The surface this nanobody covered on its target, a bacterial GIY-YIG nuclease family protein, was built mainly from two loops and a neighbouring helix. The loops offered exposed backbone, an arginine and a tryptophan, while the helix presented a cluster of basic side chains around a glutamate. Every structure and binding outcome here was computed, with no measured affinity behind it.

Target sequence: MKEHRYFVYILTNAGRTVLYTGVTNDLARRLQEHAGGTHDGFTKKYRVRHLLYYEEFGWIQEAIAREKQIKSWPRRRKEALVGSVNPGWVFLEGSFRNVIPGDKP

Starting nanobody: EVQLLESGGGEVQPGGSLRLSCAASGFTISEYSMHWYRQAPGKQREWVSTILINGRTHYAESVKGRFTISRDNAKNTLYLQMSSLRAEDTAVYYCARDDDDEDGPDVWGQGTLVTVKP

Structure prediction before any mutation:
Amino acid sequence: MKEHRYFVYILTNAGRTVLYTGVTNDLARRLQEHAGGTHDGFTKKYRVRHLLYYEEFGWIQEAIAREKQIKSWPRRRKEALVGSVNPGWVFLEGSFRNVIPGDKP
Amino acid sequence: EVQLLESGGGEVQPGGSLRLSCAASGFTISEYSMHWYRQAPGKQREWVSTILINGRTHYAESVKGRFTISRDNAKNTLYLQMSSLRAEDTAVYYCARDDDDEDGPDVWGQGTLVTVKP
């Protein structure tokens, strides 16, 4: 039986001028949808498709609560979160081979 | 009041260099991500470069290797050093402060014109 996984993630555009927080049960598919210019008006309008950050959850309610928490933050707090594990703000989708990266230390 | 004022634009020959300045008032520049944009005649405004709060810098592919963004926190000023200028770099250049994560920059300067003569 396949375990359910949920992801809270932060996307940006090429300029890192826009940050979009979302939640999904399939991060790889969601990244393809954003890259393909789907009908999501906000992310399509601003070309927001590059992955900066994600967190994994086993329970959807925790992921939703975390997404709401991060969305409520001012930009500088979101920048601090991203920088804590991705200080270069490098785009992660190009090296994303599995649905979920391995465990963190 | 929060303001950004660009300066340093002008006419330059291809291959030349210019340094743009953006003086910030009413806020501390190092507490925000700061950006340069440009708008050529008849075109949409486009992103040029970013310096994040942590100091990391990023560039559009069209300017990478030729432009350098920096800031001087003591002078509360953002800079764009431009070198190896080309005709396609002709545009009005804008600095911008980013405090909003879903609508892009919230404060814009009035712009400074850079003209690279053919």

Numbering runs sequentially along each chain, without an antibody scheme. In the starting model, the nanobody's framework residues His35, Tyr37 and Trp47 rested on the target loop from Ala14 to Thr17. CDR2 reached from there to target Pro87, Gly88 and Trp89, while Ser33 of CDR1, Ile53 of CDR2 and the acidic CDR3 met the helix. Each trial mutated the best nanobody so far, which I call the reference.

The first trial changed histidine 35 to glutamine, histidine 58 to proline and glycine 104 to phenylalanine, and the prediction was strongly unfavorable. His35 had touched target Thr17, His58 in CDR2 had hydrogen-bonded to target Arg16 and the Gly88 backbone, and Gly104 in CDR3 had grazed target Thr17 and Val18. The variant could not be placed reliably. Proline may have distorted its strand, but any of the three could have been responsible.

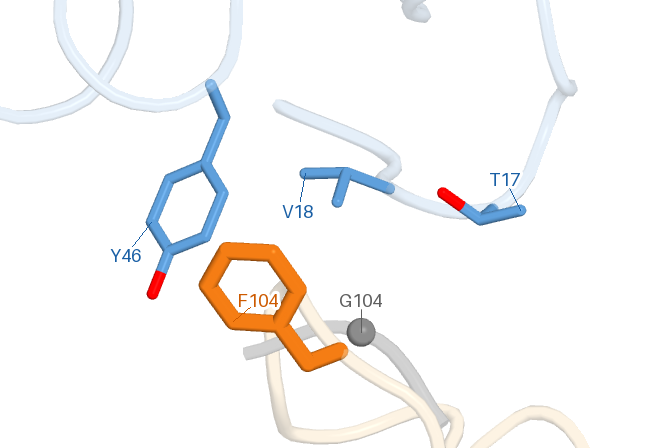
Glycine 104 to phenylalanine, overlaid on the reference pose, with the old residue gray, the new one orange and target Thr17, Val18 and Tyr46 blue. Only one of the repeated predictions is pictured each time, with dashes for its possible hydrogen bonds; some don't hold up in repeat predictions, and the text doesn't count them.

After mutation of histidine 58 to threonine, aspartate 99 to glutamine and glutamate 102 to isoleucine, the nanobody was predicted to hold on far more loosely than the reference. No dependable pose emerged. The two CDR3 acids had only brushed the target, so I suspect the loss of the His58 contacts, although removing negative charge near a basic surface may also have mattered.

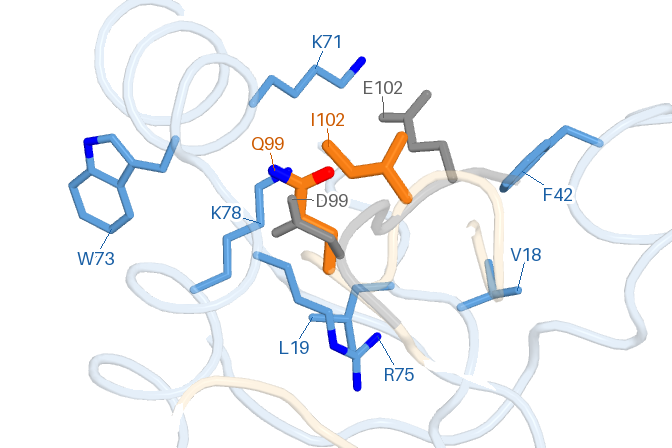
Glutamate 102 to isoleucine and aspartate 99 to glutamine, overlaid on the reference pose near target Leu19, Phe42 and Arg75.

Changing serine 33 to threonine hindered binding in the model. Threonine kept serine's hydrogen bond to target Glu79 and, with its extra methyl group, added packing against target Arg75. Elsewhere, however, the nanobody's His58 lost its bond to the target Gly88 backbone, suggesting that the local gain came with a costly shift across the interface.

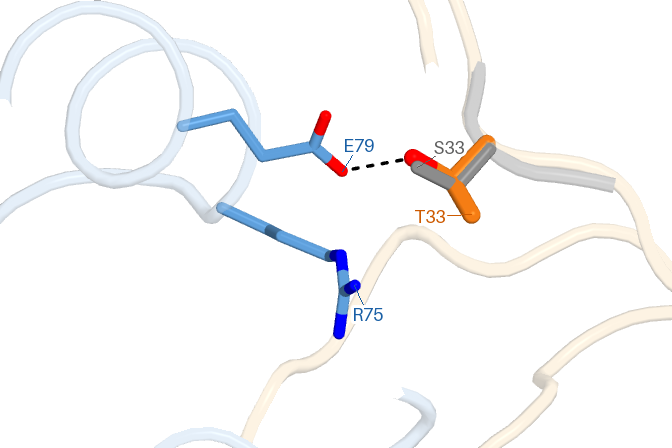
Serine 33 to threonine, beside target Arg75 and Glu79.

With arginine 56 to asparagine, histidine 58 to methionine and aspartate 101 to glutamate, the nanobody was expected to bind much less avidly. Arg56 in CDR2 had rested on target Gly88, and Asp101 in CDR3 had made a backbone bond with target Leu19 and a salt bridge with target Lys78. Methionine could hardly reproduce histidine's hydrogen bonds, but without a trustworthy pose that explanation remained a guess.

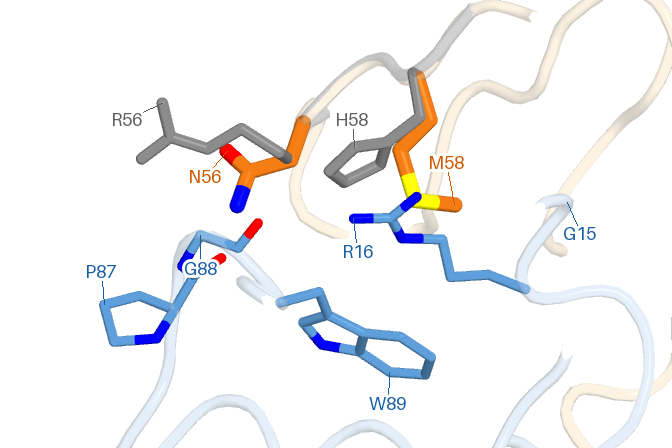
Histidine 58 to methionine and arginine 56 to asparagine, overlaid on the reference pose near target Arg16, Gly88 and Trp89.

The trial of histidine 58 to phenylalanine gave a gain in predicted affinity. The hydrogen bonds to target Arg16 and Gly88 disappeared, but the new ring still lay against Arg16 and also met target Trp89. Those bonds were evidently dispensable, and I infer that the site favored a flat ring against the arginine and tryptophan. This variant became the reference.

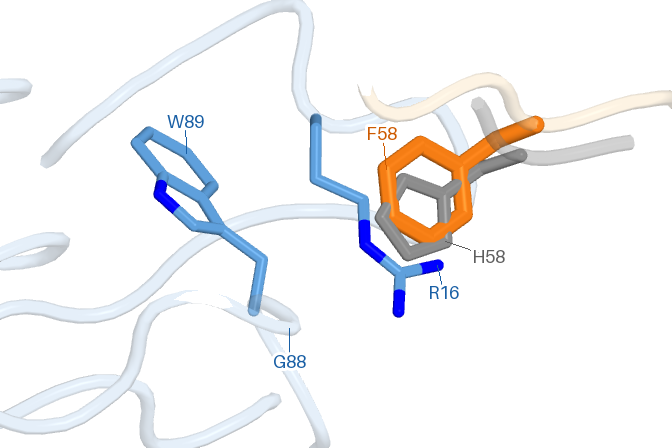
Histidine 58 to phenylalanine, with target Arg16, Gly88 and Trp89.

Combining histidine 35 to lysine, arginine 56 to histidine and aspartate 101 to tryptophan was computed to be highly unfavorable. Lys35 still touched target Thr17 but brought a positive charge close to target Arg75. Trp101 exchanged the salt bridge to target Lys78 for contact with target Trp73 and Pro74, and the nanobody's Trp47 left target Ala14. These changes apparently outweighed a new bond from His56 to the target Pro87 backbone.

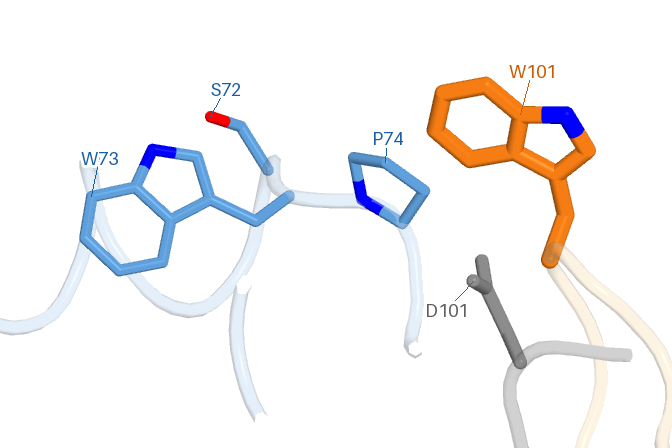
Aspartate 101 to tryptophan near target Ser72, Trp73 and Pro74, with the reference overlaid on the new pose.

After glutamate 31 to aspartate, serine 33 to alanine and arginine 56 to asparagine, the modelled grip was looser than that of the reference. Position 31 in CDR1 only skimmed target Arg76 either way, and Asn56 traded packing on target Gly88 for a bond to the Pro87 backbone. Alanine had no hydroxyl to offer target Glu79, which seemed the likeliest cause.

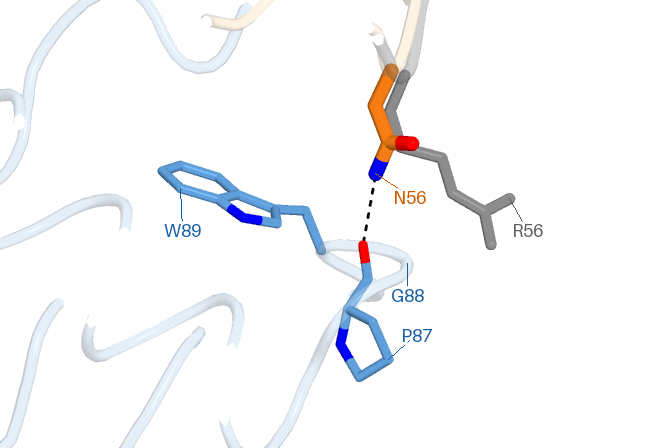
Arginine 56 to asparagine, beside target Pro87, Gly88 and Trp89.

On its own, arginine 56 to leucine was neutral for predicted binding. Leucine preserved the contact with target Gly88 and extended it to Trp89, so the arginine's charge appeared unnecessary. The additional packing brought no clear benefit, and the reference kept Arg56.

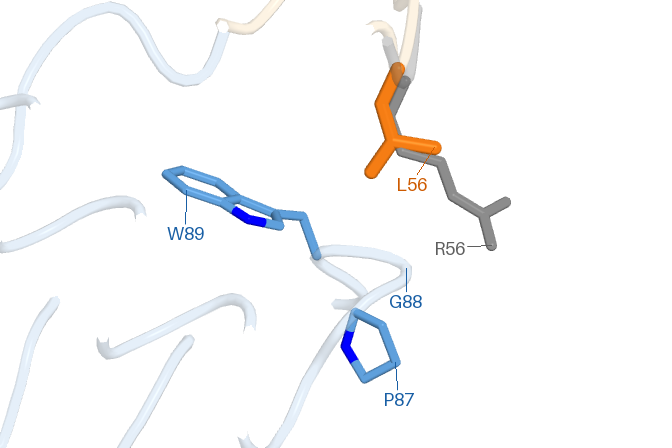
Arginine 56 to leucine, beside target Pro87, Gly88 and Trp89.

With serine 33 to asparagine, leucine 52 to asparagine and aspartate 98 to glutamate, the expected binding was far weaker. Ser33 had bonded to target Glu79, Leu52 in CDR2 had leaned on target Trp89, and Asp98 in CDR3 had formed a salt bridge with target Arg75. A polar amide was probably a poor substitute for leucine against the indole, though the complex was too uncertain to show what failed.

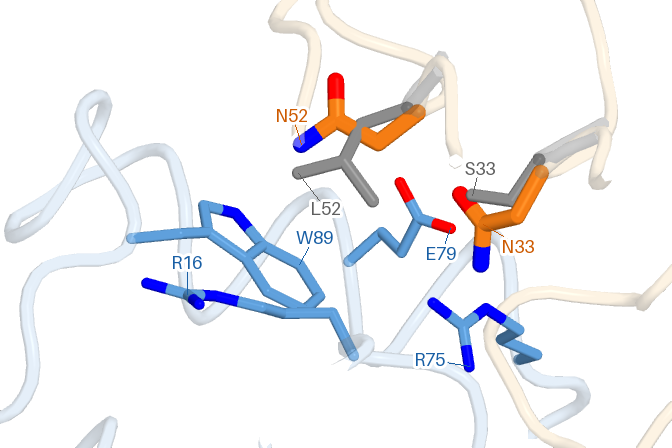
Leucine 52 and serine 33 to asparagine, overlaid on the reference pose near target Arg75, Glu79 and Trp89.

The variant carrying serine 33 to alanine, arginine 56 to asparagine and phenylalanine 58 to leucine showed a large loss in computed affinity. It had no reliable pose. The first two mutations had already appeared together with a milder penalty, which pointed, without proof, to removal of the ring against target Arg16 and Trp89.

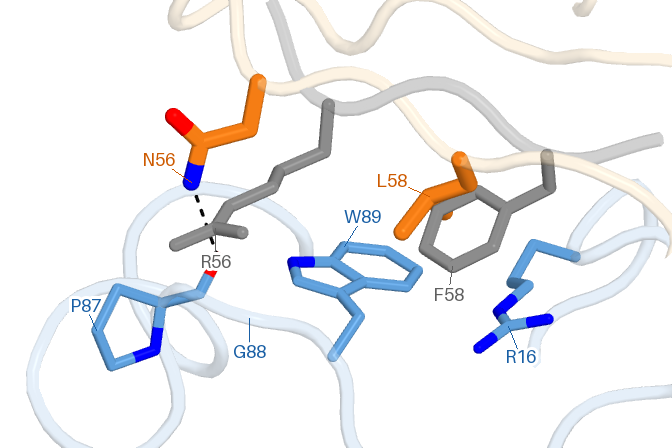
Phenylalanine 58 to leucine and arginine 56 to asparagine, with target Arg16, Gly88 and Trp89.

For serine 33 to asparagine, threonine 50 to alanine and leucine 52 to valine, the prediction was very unfavorable. Thr50 in CDR2 had hydrogen-bonded to the target Gly15 backbone. Alanine removed its hydroxyl, valine shortened the side chain facing target Trp89, and asparagine altered the partner of target Glu79. The model settled on no convincing arrangement, and the three effects could not be separated.

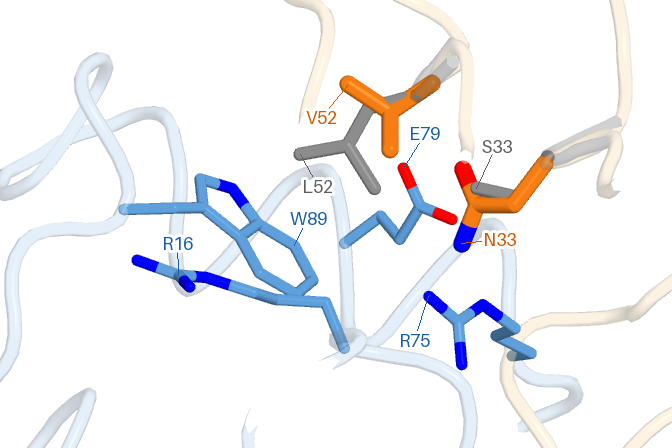
Leucine 52 to valine and serine 33 to asparagine, overlaid on the reference pose near target Arg75, Glu79 and Trp89.

After arginine 56 to isoleucine, aspartate 100 to threonine and aspartate 101 to asparagine, the nanobody was predicted to hold on about as tightly as the reference. Ile56 made only glancing contact with target Pro87 and Gly88, and position 100 stayed at the fringe of target Arg75. Asn101 gave up the salt bridge but hydrogen-bonded to target Lys78 and the backbones of Leu19 and Trp73, which may have compensated. None of these mutations was carried forward.

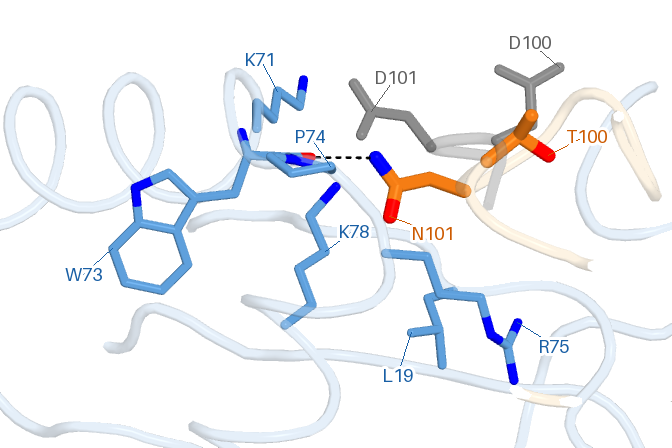
Aspartate 101 to asparagine and aspartate 100 to threonine, with target Leu19, Trp73, Arg75 and Lys78.

Mutating threonine 50 to glutamate severely hindered modelled binding. Threonine's short side chain had bonded to the target Gly15 backbone, and a longer, charged group probably could not fit so close to the loop. There was no credible pose in which to check this.

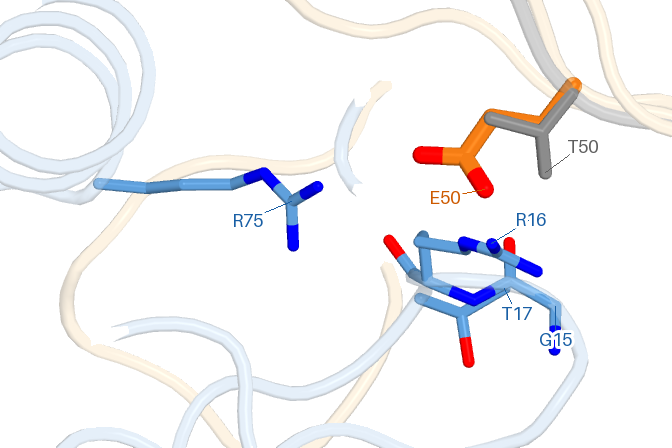
Threonine 50 to glutamate, overlaid on the reference pose near target Gly15, Arg16 and Thr17.

With isoleucine 53 to alanine, the nanobody was expected to bind far less avidly. Ile53 had lain against target Arg76 and Glu79 while its backbone bonded to Glu79, whereas alanine scarcely reached the glutamate. Charged side chains have nonpolar stems, and covering those stems presumably also steadied the backbone bond.

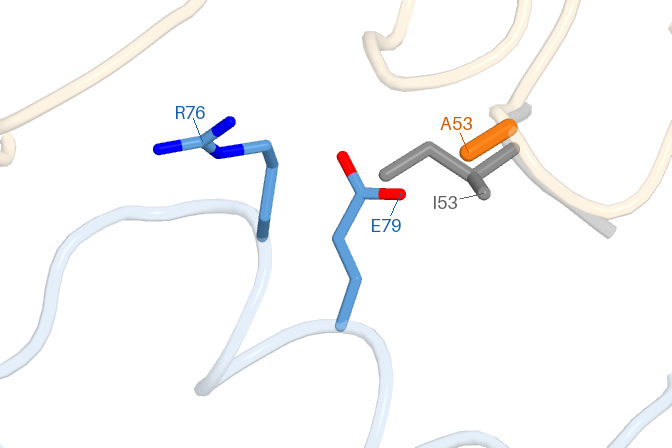
Isoleucine 53 to alanine, beside target Arg76 and Glu79.

The trial of phenylalanine 58 to valine, aspartate 98 to tyrosine and glycine 104 to alanine gave a steep loss in predicted affinity. It removed both the ring against target Arg16 and Trp89 and the charge paired with target Arg75, while adding a methyl near target Thr17. The variant could not be positioned with confidence, as with every other one lacking an aromatic residue at 58.

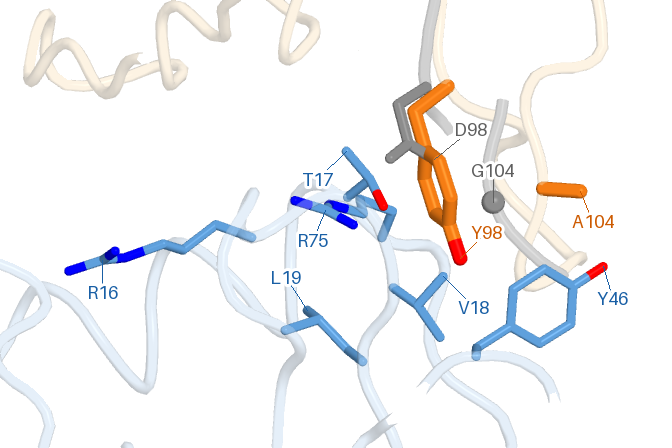
Aspartate 98 to tyrosine and glycine 104 to alanine, with target Thr17, Val18 and Arg75.

Changing asparagine 54 to tryptophan was computed to be strongly unfavorable. This CDR2 asparagine had hydrogen-bonded to the target Pro87 backbone, and the indole instead lay against target Gly83 and Trp89. Added bulk seemed a poor exchange for a compact polar fit.

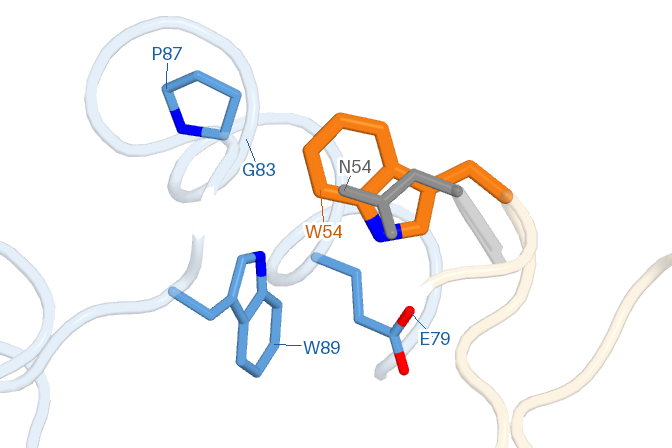
Asparagine 54 to tryptophan, with target Gly83, Pro87 and Trp89.

After arginine 56 to leucine, aspartate 98 to asparagine and glutamate 102 to lysine, the predicted hold was tighter than that of the reference. Leu56 again reached target Gly88 and Trp89. Asn98 lost the salt bridge but stayed against target Arg75 and bonded to the target Thr17 backbone. Lys102 merely grazed target Tyr46 where glutamate had rested on target Phe42, and the nanobody's Asn54 lost its bond to target Pro87. Since Leu56 alone had been neutral, the CDR3 mutations probably contributed, perhaps because an amide can donate a hydrogen bond that a carboxylate cannot. All three entered the reference.

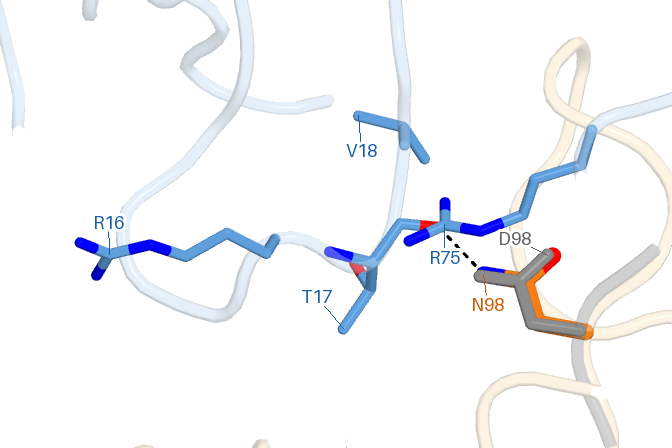
Aspartate 98 to asparagine, beside target Thr17 and Arg75.

Together, serine 33 to threonine, aspartate 101 to alanine and proline 105 to glycine helped predicted binding. Thr33 kept the bond to target Glu79 and added contact with Arg75, Ala101 surrendered the salt bridge to target Lys78, and position 105 in CDR3 made no lasting contact before or after. Elsewhere, the nanobody's Tyr32 gained packing and a hydrogen bond with target Arg76, and Asn54 recovered its bond to target Pro87, while Ile53 lost its backbone bond to target Glu79. Thr33 alone had been detrimental in the starting design, so its effect may have depended on context, or the CDR3 mutations may have let the interface resettle. All three were kept.

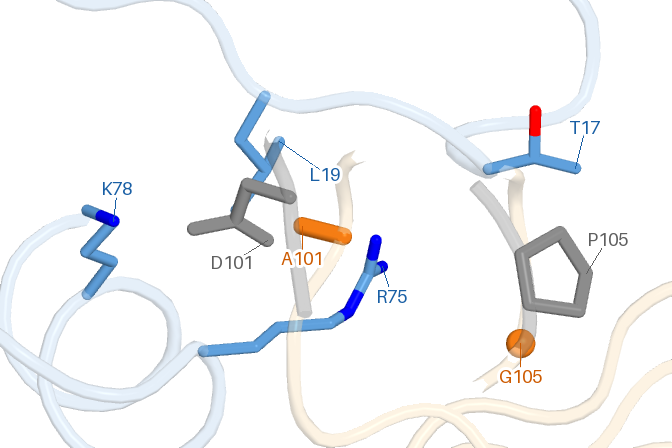
Aspartate 101 to alanine and proline 105 to glycine, with target Thr17, Leu19, Arg75 and Lys78.

That variant was the best of the run, predicted to bind far better than the start. It carried Thr33, Leu56, Phe58, Asn98, Ala101, Lys102 and Gly105, and in its model the unchanged Asp99 formed a salt bridge with target Arg76.

Final nanobody: EVQLLESGGGEVQPGGSLRLSCAASGFTISEYTMHWYRQAPGKQREWVSTILINGLTFYAESVKGRFTISRDNAKNTLYLQMSSLRAEDTAVYYCARNDDAKDGGDVWGQGTLVTVKP

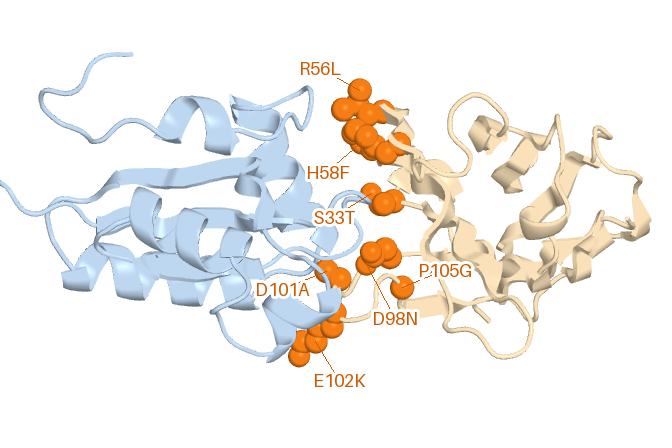
The whole final complex, with the target pale blue, the nanobody pale orange and side chains that differ from the start as orange spheres.

Along the target's loops, the predictions favored an aromatic ring at nanobody position 58 against target Arg16, leucine at 52 against target Trp89, and compact polar residues at 50, 54 and 98 to bond with exposed backbone. Framework His35 and Trp47 supported that contact. Along the helix, they favored a small hydroxyl-bearing residue at 33 for target Glu79, a substantial hydrophobic side chain at 53, and Tyr32 and Asp99 around target Arg76. Positions 56 and 101 were more forgiving, and the original salt bridges from 98 and 101 could be given up, although those changes were only seen in combination. The predictions argued most directly against a long acid at 50, a truncated side chain at 53 and a bulky aromatic at 54, and more tentatively against a positive charge at 35 or losing the aromatic ring at 58.